Binder design against a hemerythrin-like domain-containing protein from Massilia

This site posed a problem of mixed chemistry: a long helical surface with leucines and aromatic rings lying among charged side chains. A binder had to cover the greasy parts without burying charges unpaired. Every structure and binding outcome described here came from computational prediction, not measurement.

Target: MSLQTLQKLLQSNFLTQTALTQGQVNHTFHAVQRLYDTCRWRKIEMFLIPAIRRTTHDADQLLPDLDCLSQAAAKSMEALSDGLGGTMVDCEAKVANFCACVETFCSALLKRLEREEKELFPVARAVISGETWFSLANQMLAHDAHRQESKATAAPAAAAGKRGRARAPRTEVEHLHDDPFSAVYAH

Starting 66-residue minibinder: MSKEDFKIFYLLFDRHIEILIKTYMKDYLKKNKGSKKGKKYGKQFKKFEKNKKKKVKEFKEELKKE

Predicted structure:
């Protein structure tokens, strides 16, 4: 798992160092940022969780717990982002703080994935009908077709032209309230 | 973390729900084999599998360009 790979990098390489290069810091932050952006646009968030909410109250305690884990990851990413504004990771204490933030991010996301598999999916299996699974599959196909169409029409901008600040996509669909990560960070 | 690790992570996040959906679609088709609904949803299932294979193929091609 990519999160486990990031944790191993911290434990085997970074924590033994008295300083990190700017390249190490930037690479790690970009990995964290990309992992976080991936979590915002998961099909589980967009399609499965809303279907569960419409069908049962059995997940009413679990879903806020999952949201808290994602918020913990987001707070750790913000702490990393705030620290990058010209601060050098040039001593053991700063290396330890940097690694602790990344570890908190990874642990929060790994814990969320574990709870989804062990707790959320059993609820989904219990309450979602066979025909509803086909409706979810159609929604996912439509989403994938839209992403593929957007990707094919997007001019390859220079690499520097990408959204450096995790801008929520600004399409009309992006104003929907089914993306709790985007709503949390808009403020 | 590399671009390849990021893309693998993205694929794994969606893989869990795709596996879940695929499992229940297969169960439904098994229960409805030979029926009108089974034939209709069988076509939809093949479309879903083709889309998933296309995504994996495209992801692997992007990794090779790195």
């Amino acid at each position: 798992m990519s999160l486990q790979t990031l944790q191993k990098l911290l434990q085997s390489n970074f924590l033994t160092q008295t300083a990190l290069t700017q390249g190490q810091v930037n690479h790690t932050f970009h990995a964290v940022q990309r992992l976080y952006d991936t979590c915002r646009w998961r099909k589980i968030e967009m399609f499965l969780i809303p279907a569960i909410r419409r069908t049962t109250h059995d997940a009413d305690q679990l879903l806020p717990d999952l949201d808290c884990l994602s918020q913990a990851a987001a707070k750790s990413m913000e702490a990393l982002s705030d620290g990058l504004g010209g601060t050098m990771v040039d001593c053991e204490a700063k290396v330890a703080n940097f690694c602790a933030c990344v570890e908190t991010f990874c642990s929060a996301l790994l814990k969320r994935l574990e709870r989804e598999e062990k707790e959320l999916f059993p609820v989904a299996r219990a309450v979602i009908s066979g025909e509803t699974w086909f409706s979810l599959a159609n929604q996912m196909l439509a989403h994938d077709a839209h992403r593929q169409e957007s990707k094919a029409t997007a001019a390859p901008a220079a690499a520097a032209g990408k959204r450096g600040r995790a801008r929520a996509p600004r399409t009309e669909v992006e104003h929907l309230h089914d993306d709790p990560f985007s709503a949390v960070y808009a403020h | 973390m590399s671009k390849e690790d990021f893309k693998i992570f993205y694929l794994l996040f969606d893989r869990h729900i795709e596996i879940l959906i695929k499992t229940y679609m297969k169960d439904y088709l098994k229960k409805n084999k030979g029926s009108k609904k089974g034939k209709k949803y069988g076509k939809q299932f093949k479309k879903f599998e083709k889309n998933k294979k296309k995504k994996v193929k495209e992801f692997k091609e992007e990794l090779k360009k790195e």

Each step mutated the best binder so far, the parent, and was judged against it. Mutated residues are always the binder's, and their contact partners the target's.

Step 1. Tyrosine 41 to lysine, glutamine 44 to glycine and glutamate 62 to asparagine came first. Tyr41 and Gln44 had lain against target Phe134, Gln44 also hydrogen-bonding to Asn138, while Glu62 paired with Lys151. The combination was predicted to be damaging. No reliable pose emerged, perhaps because Phe134 lost its cover.

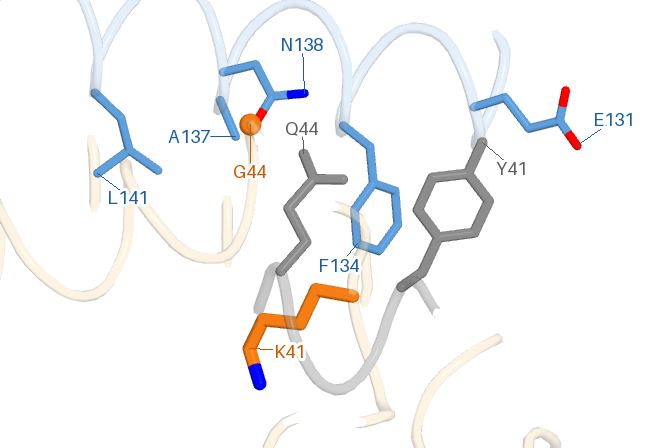
Glutamine 44 to glycine and tyrosine 41 to lysine, overlaid on the parent's pose near target Phe134 and Asn138, with old side chains gray, new ones orange and target residues blue. Only one of the repeated predictions is pictured each time, with dashes for its possible hydrogen bonds; the text counts only contacts that most of the models share.

Step 2. Phenylalanine 6 to tyrosine and tyrosine 10 to lysine replaced rings touching target Arg34 and Thr38, respectively. The pair was predicted to be tolerated, without gain, and the parent stayed. The binder shifted and neither new residue held a contact, suggesting that the old ones contributed little here.

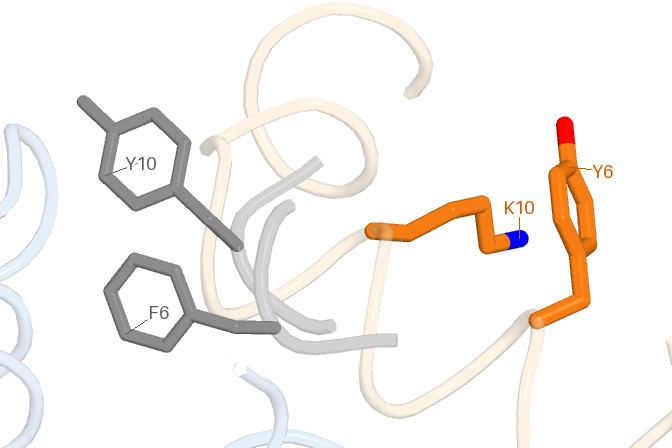
Tyrosine 10 to lysine and phenylalanine 6 to tyrosine, with the parent overlaid on the new pose.

Step 3. This step combined methionine 1 to tyrosine, tyrosine 41 to tryptophan, glutamine 44 to lysine and glutamate 58 to aspartate. Met1 had touched target His27, Ala31 and Leu35, Tyr41 and Gln44 met Phe134, and Glu58 grazed Gln148. The predicted effect was negative. Docking became uncertain, with no single cause identifiable.

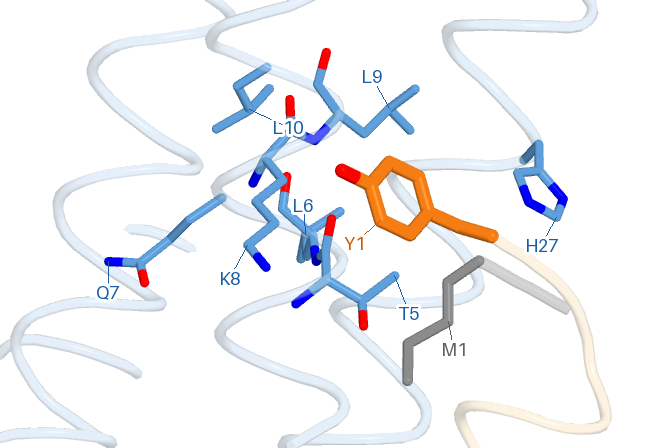
Methionine 1 to tyrosine, overlaid on the parent's pose near target Leu6, Leu9 and His27.

Step 4. Aspartate 14 to glutamate and isoleucine 21 to methionine accompanied glutamine 44 to histidine and asparagine 51 to histidine. The originals had contacted target Lys43, Trp133/Met140, Phe134/Asn138 and Leu141, respectively. Expected affinity was essentially unchanged, so the parent remained. In a shifted pose, Met21 added Leu136 and Ala137, His51 hydrogen-bonded to Asp144, and Glu14 took over binder Glu18's salt bridge to Lys43. His44 kept only Phe134, so gains and losses may have cancelled.

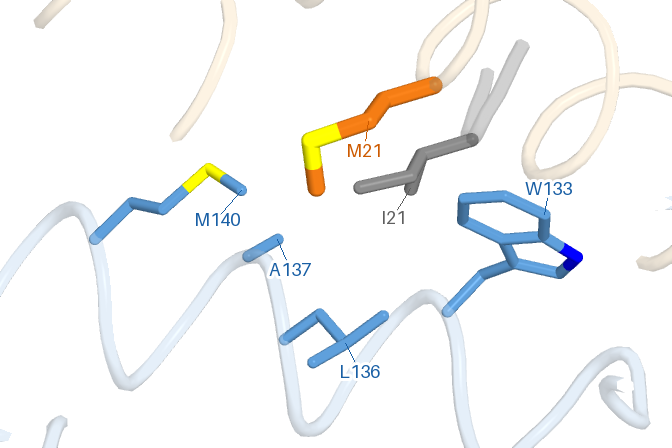
Isoleucine 21 to methionine beside target Trp133, Leu136, Ala137 and Met140.

Step 5. The mutations were methionine 1 to isoleucine, leucine 20 to tryptophan, leucine 29 to phenylalanine and phenylalanine 48 to serine. Met1 had touched target Ala31 and Leu35, Leu20 Phe121 and Trp133, Leu29 Phe134, and Phe48 Ala137, Met140 and Leu141. The modelled interface deteriorated. No convincing pose remained, possibly through crowding at position 20 or lost nonpolar cover at 48.

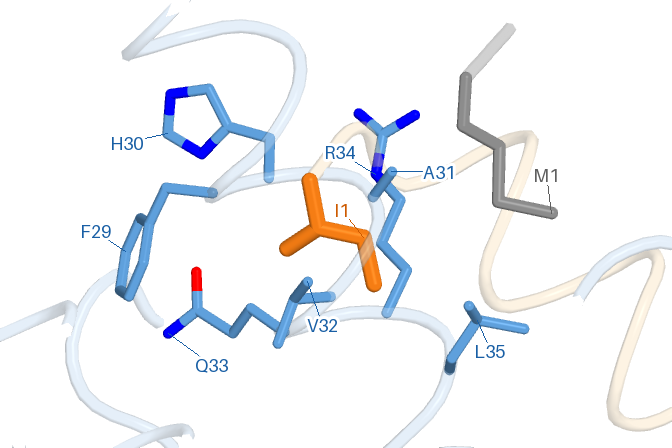
Methionine 1 to isoleucine, overlaid on the parent's pose near target Ala31 and Leu35.

Step 6. Phenylalanine 48 to glutamate removed the ring from target Ala137, Met140 and Leu141, and glutamate 58 to isoleucine altered a marginal contact with Gln148. This was expected to reduce affinity. The binder found no dependable placement; as in step 5, a polar residue probably suited that greasy patch poorly.

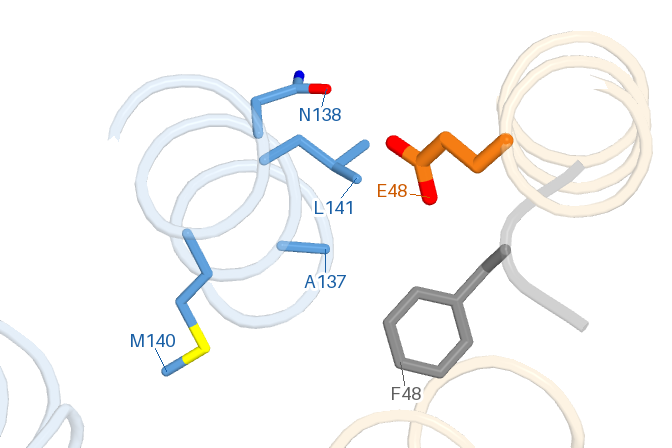
Phenylalanine 48 to glutamate beside target Ala137, Met140 and Leu141.

Step 7. Glutamate 18 to tryptophan and lysine 55 to arginine altered salt-bridge partners of target Lys43 and Asp144, while tyrosine 41 to asparagine and glutamine 44 to phenylalanine changed the residues against Phe134. The predicted effect was negative, and the pose uncertain. Steps 1 and 3 had also replaced this last pair, hinting at its importance.

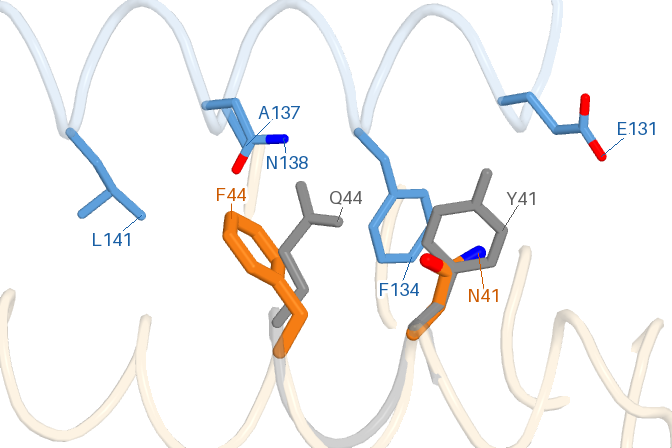
Glutamine 44 to phenylalanine and tyrosine 41 to asparagine, overlaid on the parent's pose near target Phe134 and Asn138.

Step 8. Isoleucine 17 to alanine shortened a side chain touching target Ile44 and Leu48. Tyrosine 28 to tryptophan enlarged one lying on Gly130, Glu131 and Phe134 and hydrogen-bonding to Glu131. The modelled interface improved greatly, and this became the parent. Ala17 retained Ile44, and Trp28 kept its neighbours without the hydrogen bond. The binder shifted, bringing its Met1, Lys3 and Phe6 onto target Phe14, His27 and Thr28. Less bulk at 17 may have allowed better seating, but neither mutation was tested alone.

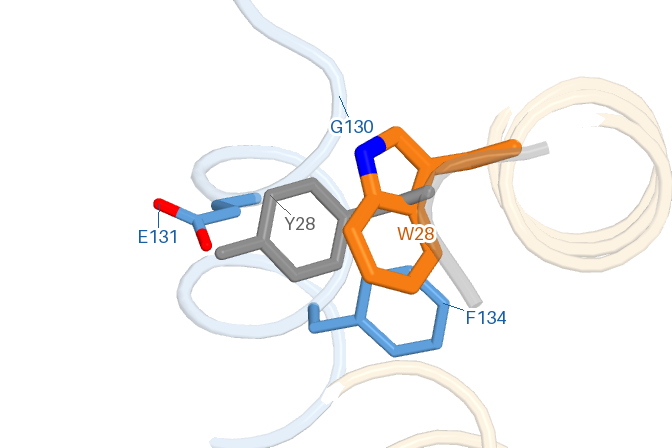
Tyrosine 28 to tryptophan beside target Gly130, Glu131 and Phe134.

Step 9. Glutamate 4 to lysine changed a residue with no stable partner; lysine 55 to serine changed one salt-bridged to target Asp144. Together they were predicted to be severely damaging. Lys4 reached Gln4, Ser55 held nothing, and the N-terminal contacts gained in step 8 vanished. The missing salt bridge may have let the binder slip.

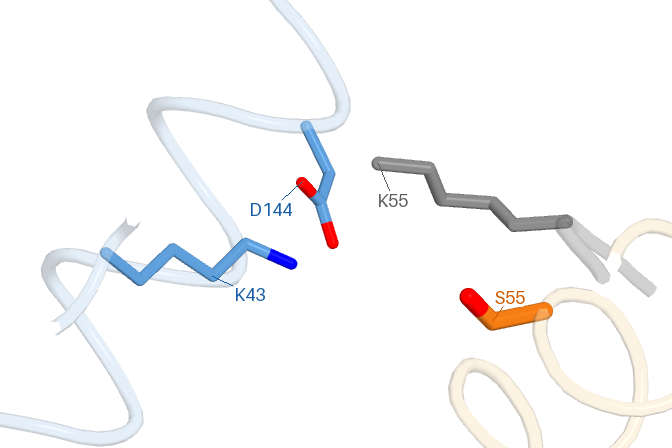
Lysine 55 to serine near target Lys43 and Asp144.

Step 10. Phenylalanine 13 to isoleucine came with leucine 20 to isoleucine, tyrosine 24 to tryptophan and glutamine 44 to arginine. Phe13 had nestled among target Leu35, Cys39, Arg42, Leu109 and Leu113; the others touched Phe121, Arg125/Trp133 and Phe134/Asn138, respectively. Expected affinity fell sharply. No credible pose survived, perhaps because isoleucine could not fill the ring's space.

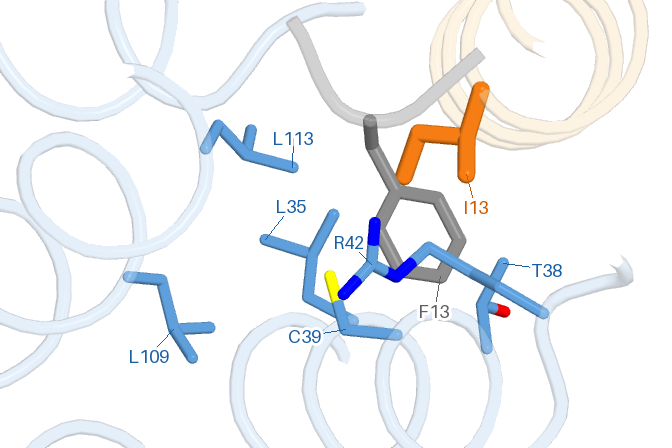
Phenylalanine 13 to isoleucine among target Leu35, Cys39, Arg42 and Leu113.

Step 11. Next came methionine 1 to glutamate, isoleucine 8 to leucine and aspartate 27 to isoleucine. Met1 had rested on target Leu9 and Phe14, Ile8 brushed Thr5, and Asp27 paired with Arg125. The predicted effect was strongly negative. The pose moved and none of the replacements held a contact. A carboxylate plausibly suited Met1's nonpolar surroundings poorly.

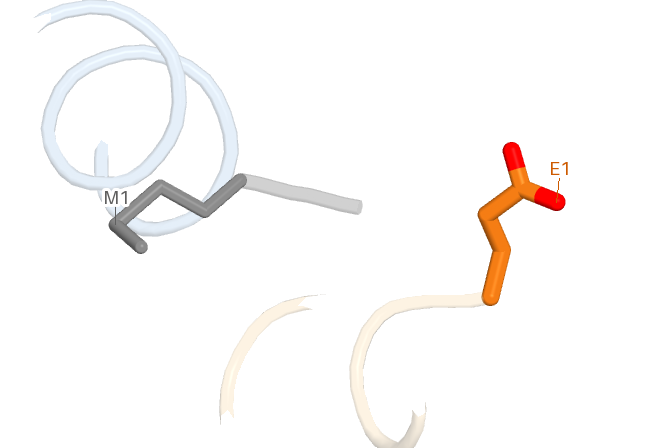
Methionine 1 to glutamate, with the parent overlaid on the new pose.

Step 12. Aspartate 5 to leucine, phenylalanine 6 to tryptophan, methionine 25 to phenylalanine and tyrosine 41 to arginine were combined. Asp5 had touched target Leu9, Phe6 a patch including Ala31 and Leu35, Met25 Trp133 and Phe134, and Tyr41 Glu131 and Phe134. The modelled interface deteriorated badly. Placement was unreliable, possibly because larger rings crowded occupied sites.

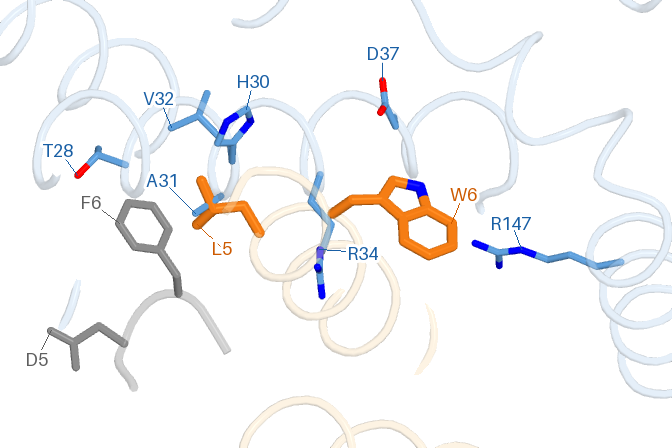
Phenylalanine 6 to tryptophan and aspartate 5 to leucine, overlaid on the parent's pose near target Thr28, Ala31 and Val32.

Step 13. Isoleucine 8 to tyrosine enlarged a residue skimming target Thr5, and lysine 55 to serine again removed Asp144's partner. This was expected to reduce affinity greatly. Tyr8 found Gln4 and Leu110, but Ser55 was unengaged and the same N-terminal contacts disappeared as in step 9, implicating the shared serine.

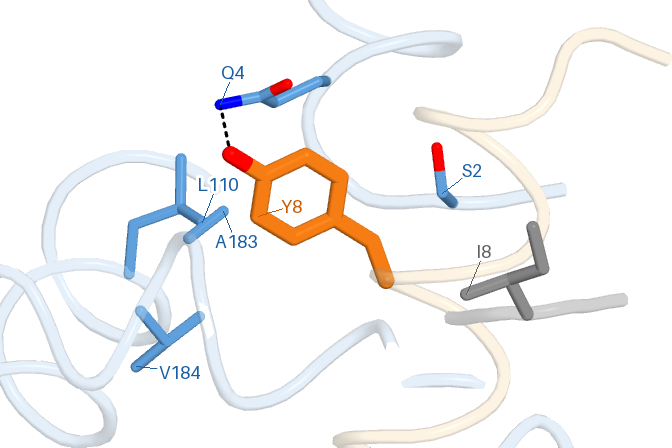
Isoleucine 8 to tyrosine near target Gln4 and Leu110, with the parent overlaid on the new pose.

Step 14. Lysine 3 to histidine and methionine 25 to isoleucine replaced residues touching target His27 and Trp133/Phe134/Ala137, respectively. The pair was predicted to be highly damaging. No trustworthy pose formed; as in step 12, the site may have needed methionine's unbranched flexibility.

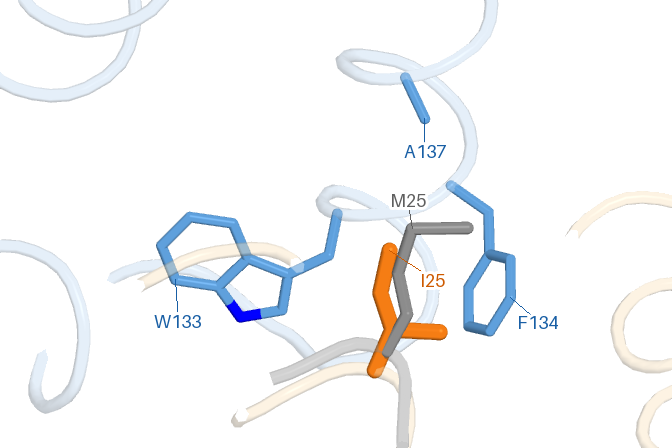
Methionine 25 to isoleucine, overlaid on the parent's pose near target Trp133, Phe134 and Ala137.

Step 15. Aspartate 5 to leucine, isoleucine 8 to tyrosine and tyrosine 24 to methionine altered contacts with target Leu9, Thr5 and Arg125/Trp133, respectively. The predicted effect was strongly positive, making this the parent. Leu5 spread across Leu9, Leu10 and Asn13, Tyr8 met target Met1, and Met24 kept the old partners, although binder Asp27 lost its salt bridge. Replacing a charge beside leucines probably helped. Leu5 and Tyr8 had appeared in steps 12 and 13, so their companions there were the likelier culprits.

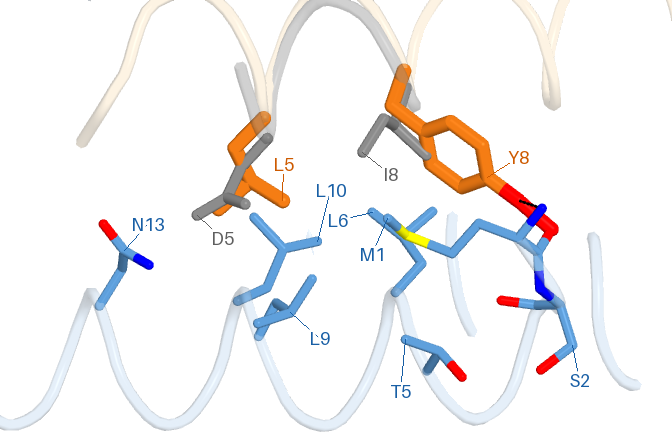
Aspartate 5 to leucine and isoleucine 8 to tyrosine beside target Met1, Leu9, Leu10 and Asn13.

Step 16. Phenylalanine 9 to arginine joined isoleucine 21 to methionine, glutamate 58 to lysine and leucine 63 to tyrosine. Phe9 had sat among target Leu6, Leu10, Leu35, Cys106, Leu109 and Leu110, and Ile21 on Trp133, Ala137 and Met140; the others made only glancing contacts. Predicted affinity dropped steeply. The binder shifted, Arg9 merely brushed Ser2, and Lys58 and Tyr63 were unengaged. Met21 packed as in step 4, leaving charge in a leucine-lined pocket the likeliest cause.

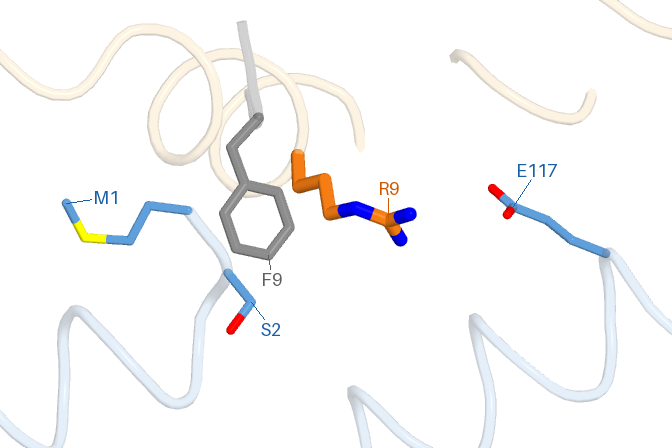
Phenylalanine 9 to arginine near target Met1, Ser2 and Glu117, with the parent overlaid on the new pose.

Step 17. The mutations were glutamate 4 to lysine, phenylalanine 6 to tyrosine, phenylalanine 9 to leucine and aspartate 14 to threonine. Glu4 had been free, Phe6 lay against target Ala31 and Leu35 among others, Phe9 occupied the leucine-lined pocket, and Asp14 grazed Thr38. The set was expected to enhance affinity and became the parent. Lys4 touched target Leu9, Tyr6 hydrogen-bonded to Arg34, binder Leu9 stayed in the pocket, and Thr14 settled on Thr38. New backbone hydrogen bonds to Thr28 and Asn13 may have contributed. Tyr6 had found no partner in step 2, suggesting that its role depended on context.

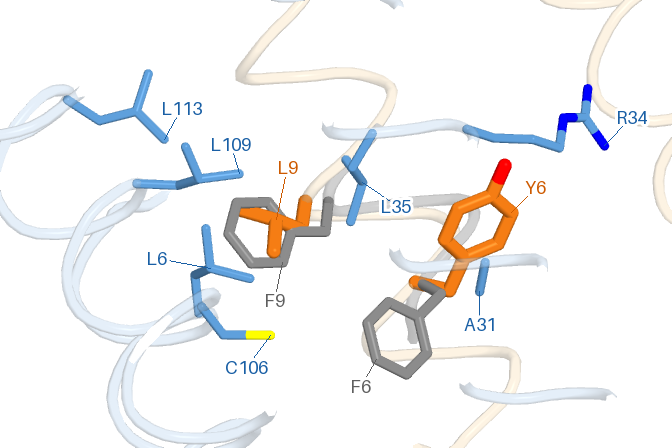
Phenylalanine 9 to leucine and phenylalanine 6 to tyrosine among target Leu6, Arg34, Leu35 and Leu109.

Step 18. Phenylalanine 13 to leucine changed the ring against target Cys39, Arg42, Leu109 and Leu113. Histidine 16 to serine shortened a residue touching Leu113, Glu117 and Phe121 and hydrogen-bonding to Glu116. The modelled interface deteriorated, and the parent stayed. Leu13 kept the old contacts, whereas Ser16 retained only Phe121 and hydrogen-bonded to Arg42, making histidine's loss the likelier cause.

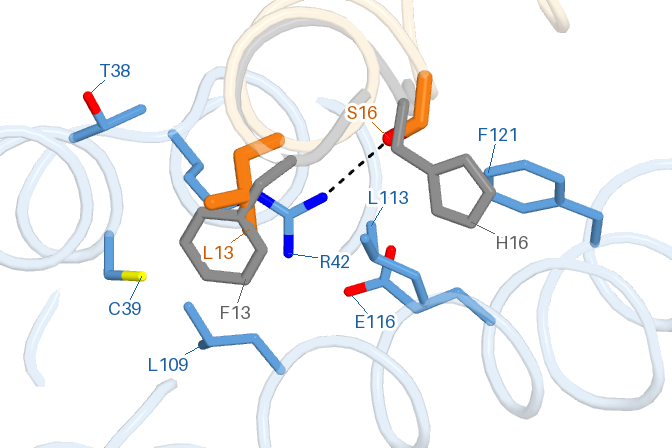
Phenylalanine 13 to leucine and histidine 16 to serine near target Arg42, Leu113, Glu116 and Phe121.

The best design was that of step 17, which also carried the mutations of steps 8 and 15. Its interface was confidently modelled and predicted to be far better than the starting one.

Final binder: MSKKLYKYLYLLFTRHAEILIKTMMKDWLKKNKGSKKGKKYGKQFKKFEKNKKKKVKEFKEELKKE

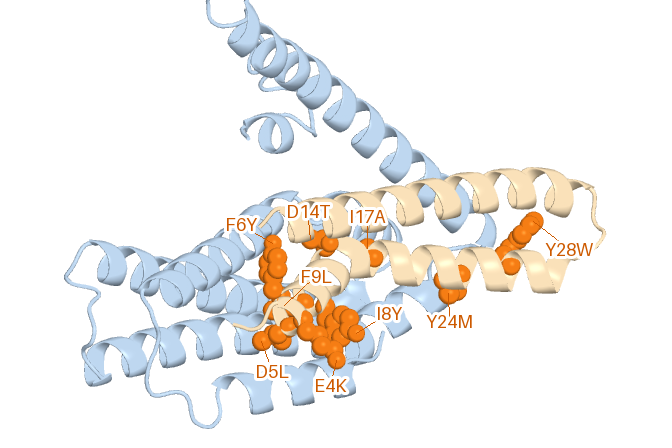
The final complex, with the target pale blue, the binder pale orange and side chains differing from the start as orange spheres.

The predictions favored a long nonpolar face with polar partners at its edges, although no mutation was tested alone. Binder Leu5, Leu9 and Phe13 covered the target's leucine-rich end, and small Ala17 faced Ile44 and Leu48. Leu20, Ile21, Met24 and Met25 surrounded target Trp133, Trp28 and Tyr41 covered Phe134, and Phe48 lay on Ala137 and Leu141. The favored polar pairs, binder first, were Tyr6 with Arg34, His16 with Glu116, Gln44 with Asn138 and Lys55 with Asp144. The predictions argued against charge at binder positions 1 and 9, polar residues at 48, serine at 16 or 55, and replacing Met25 or Tyr41.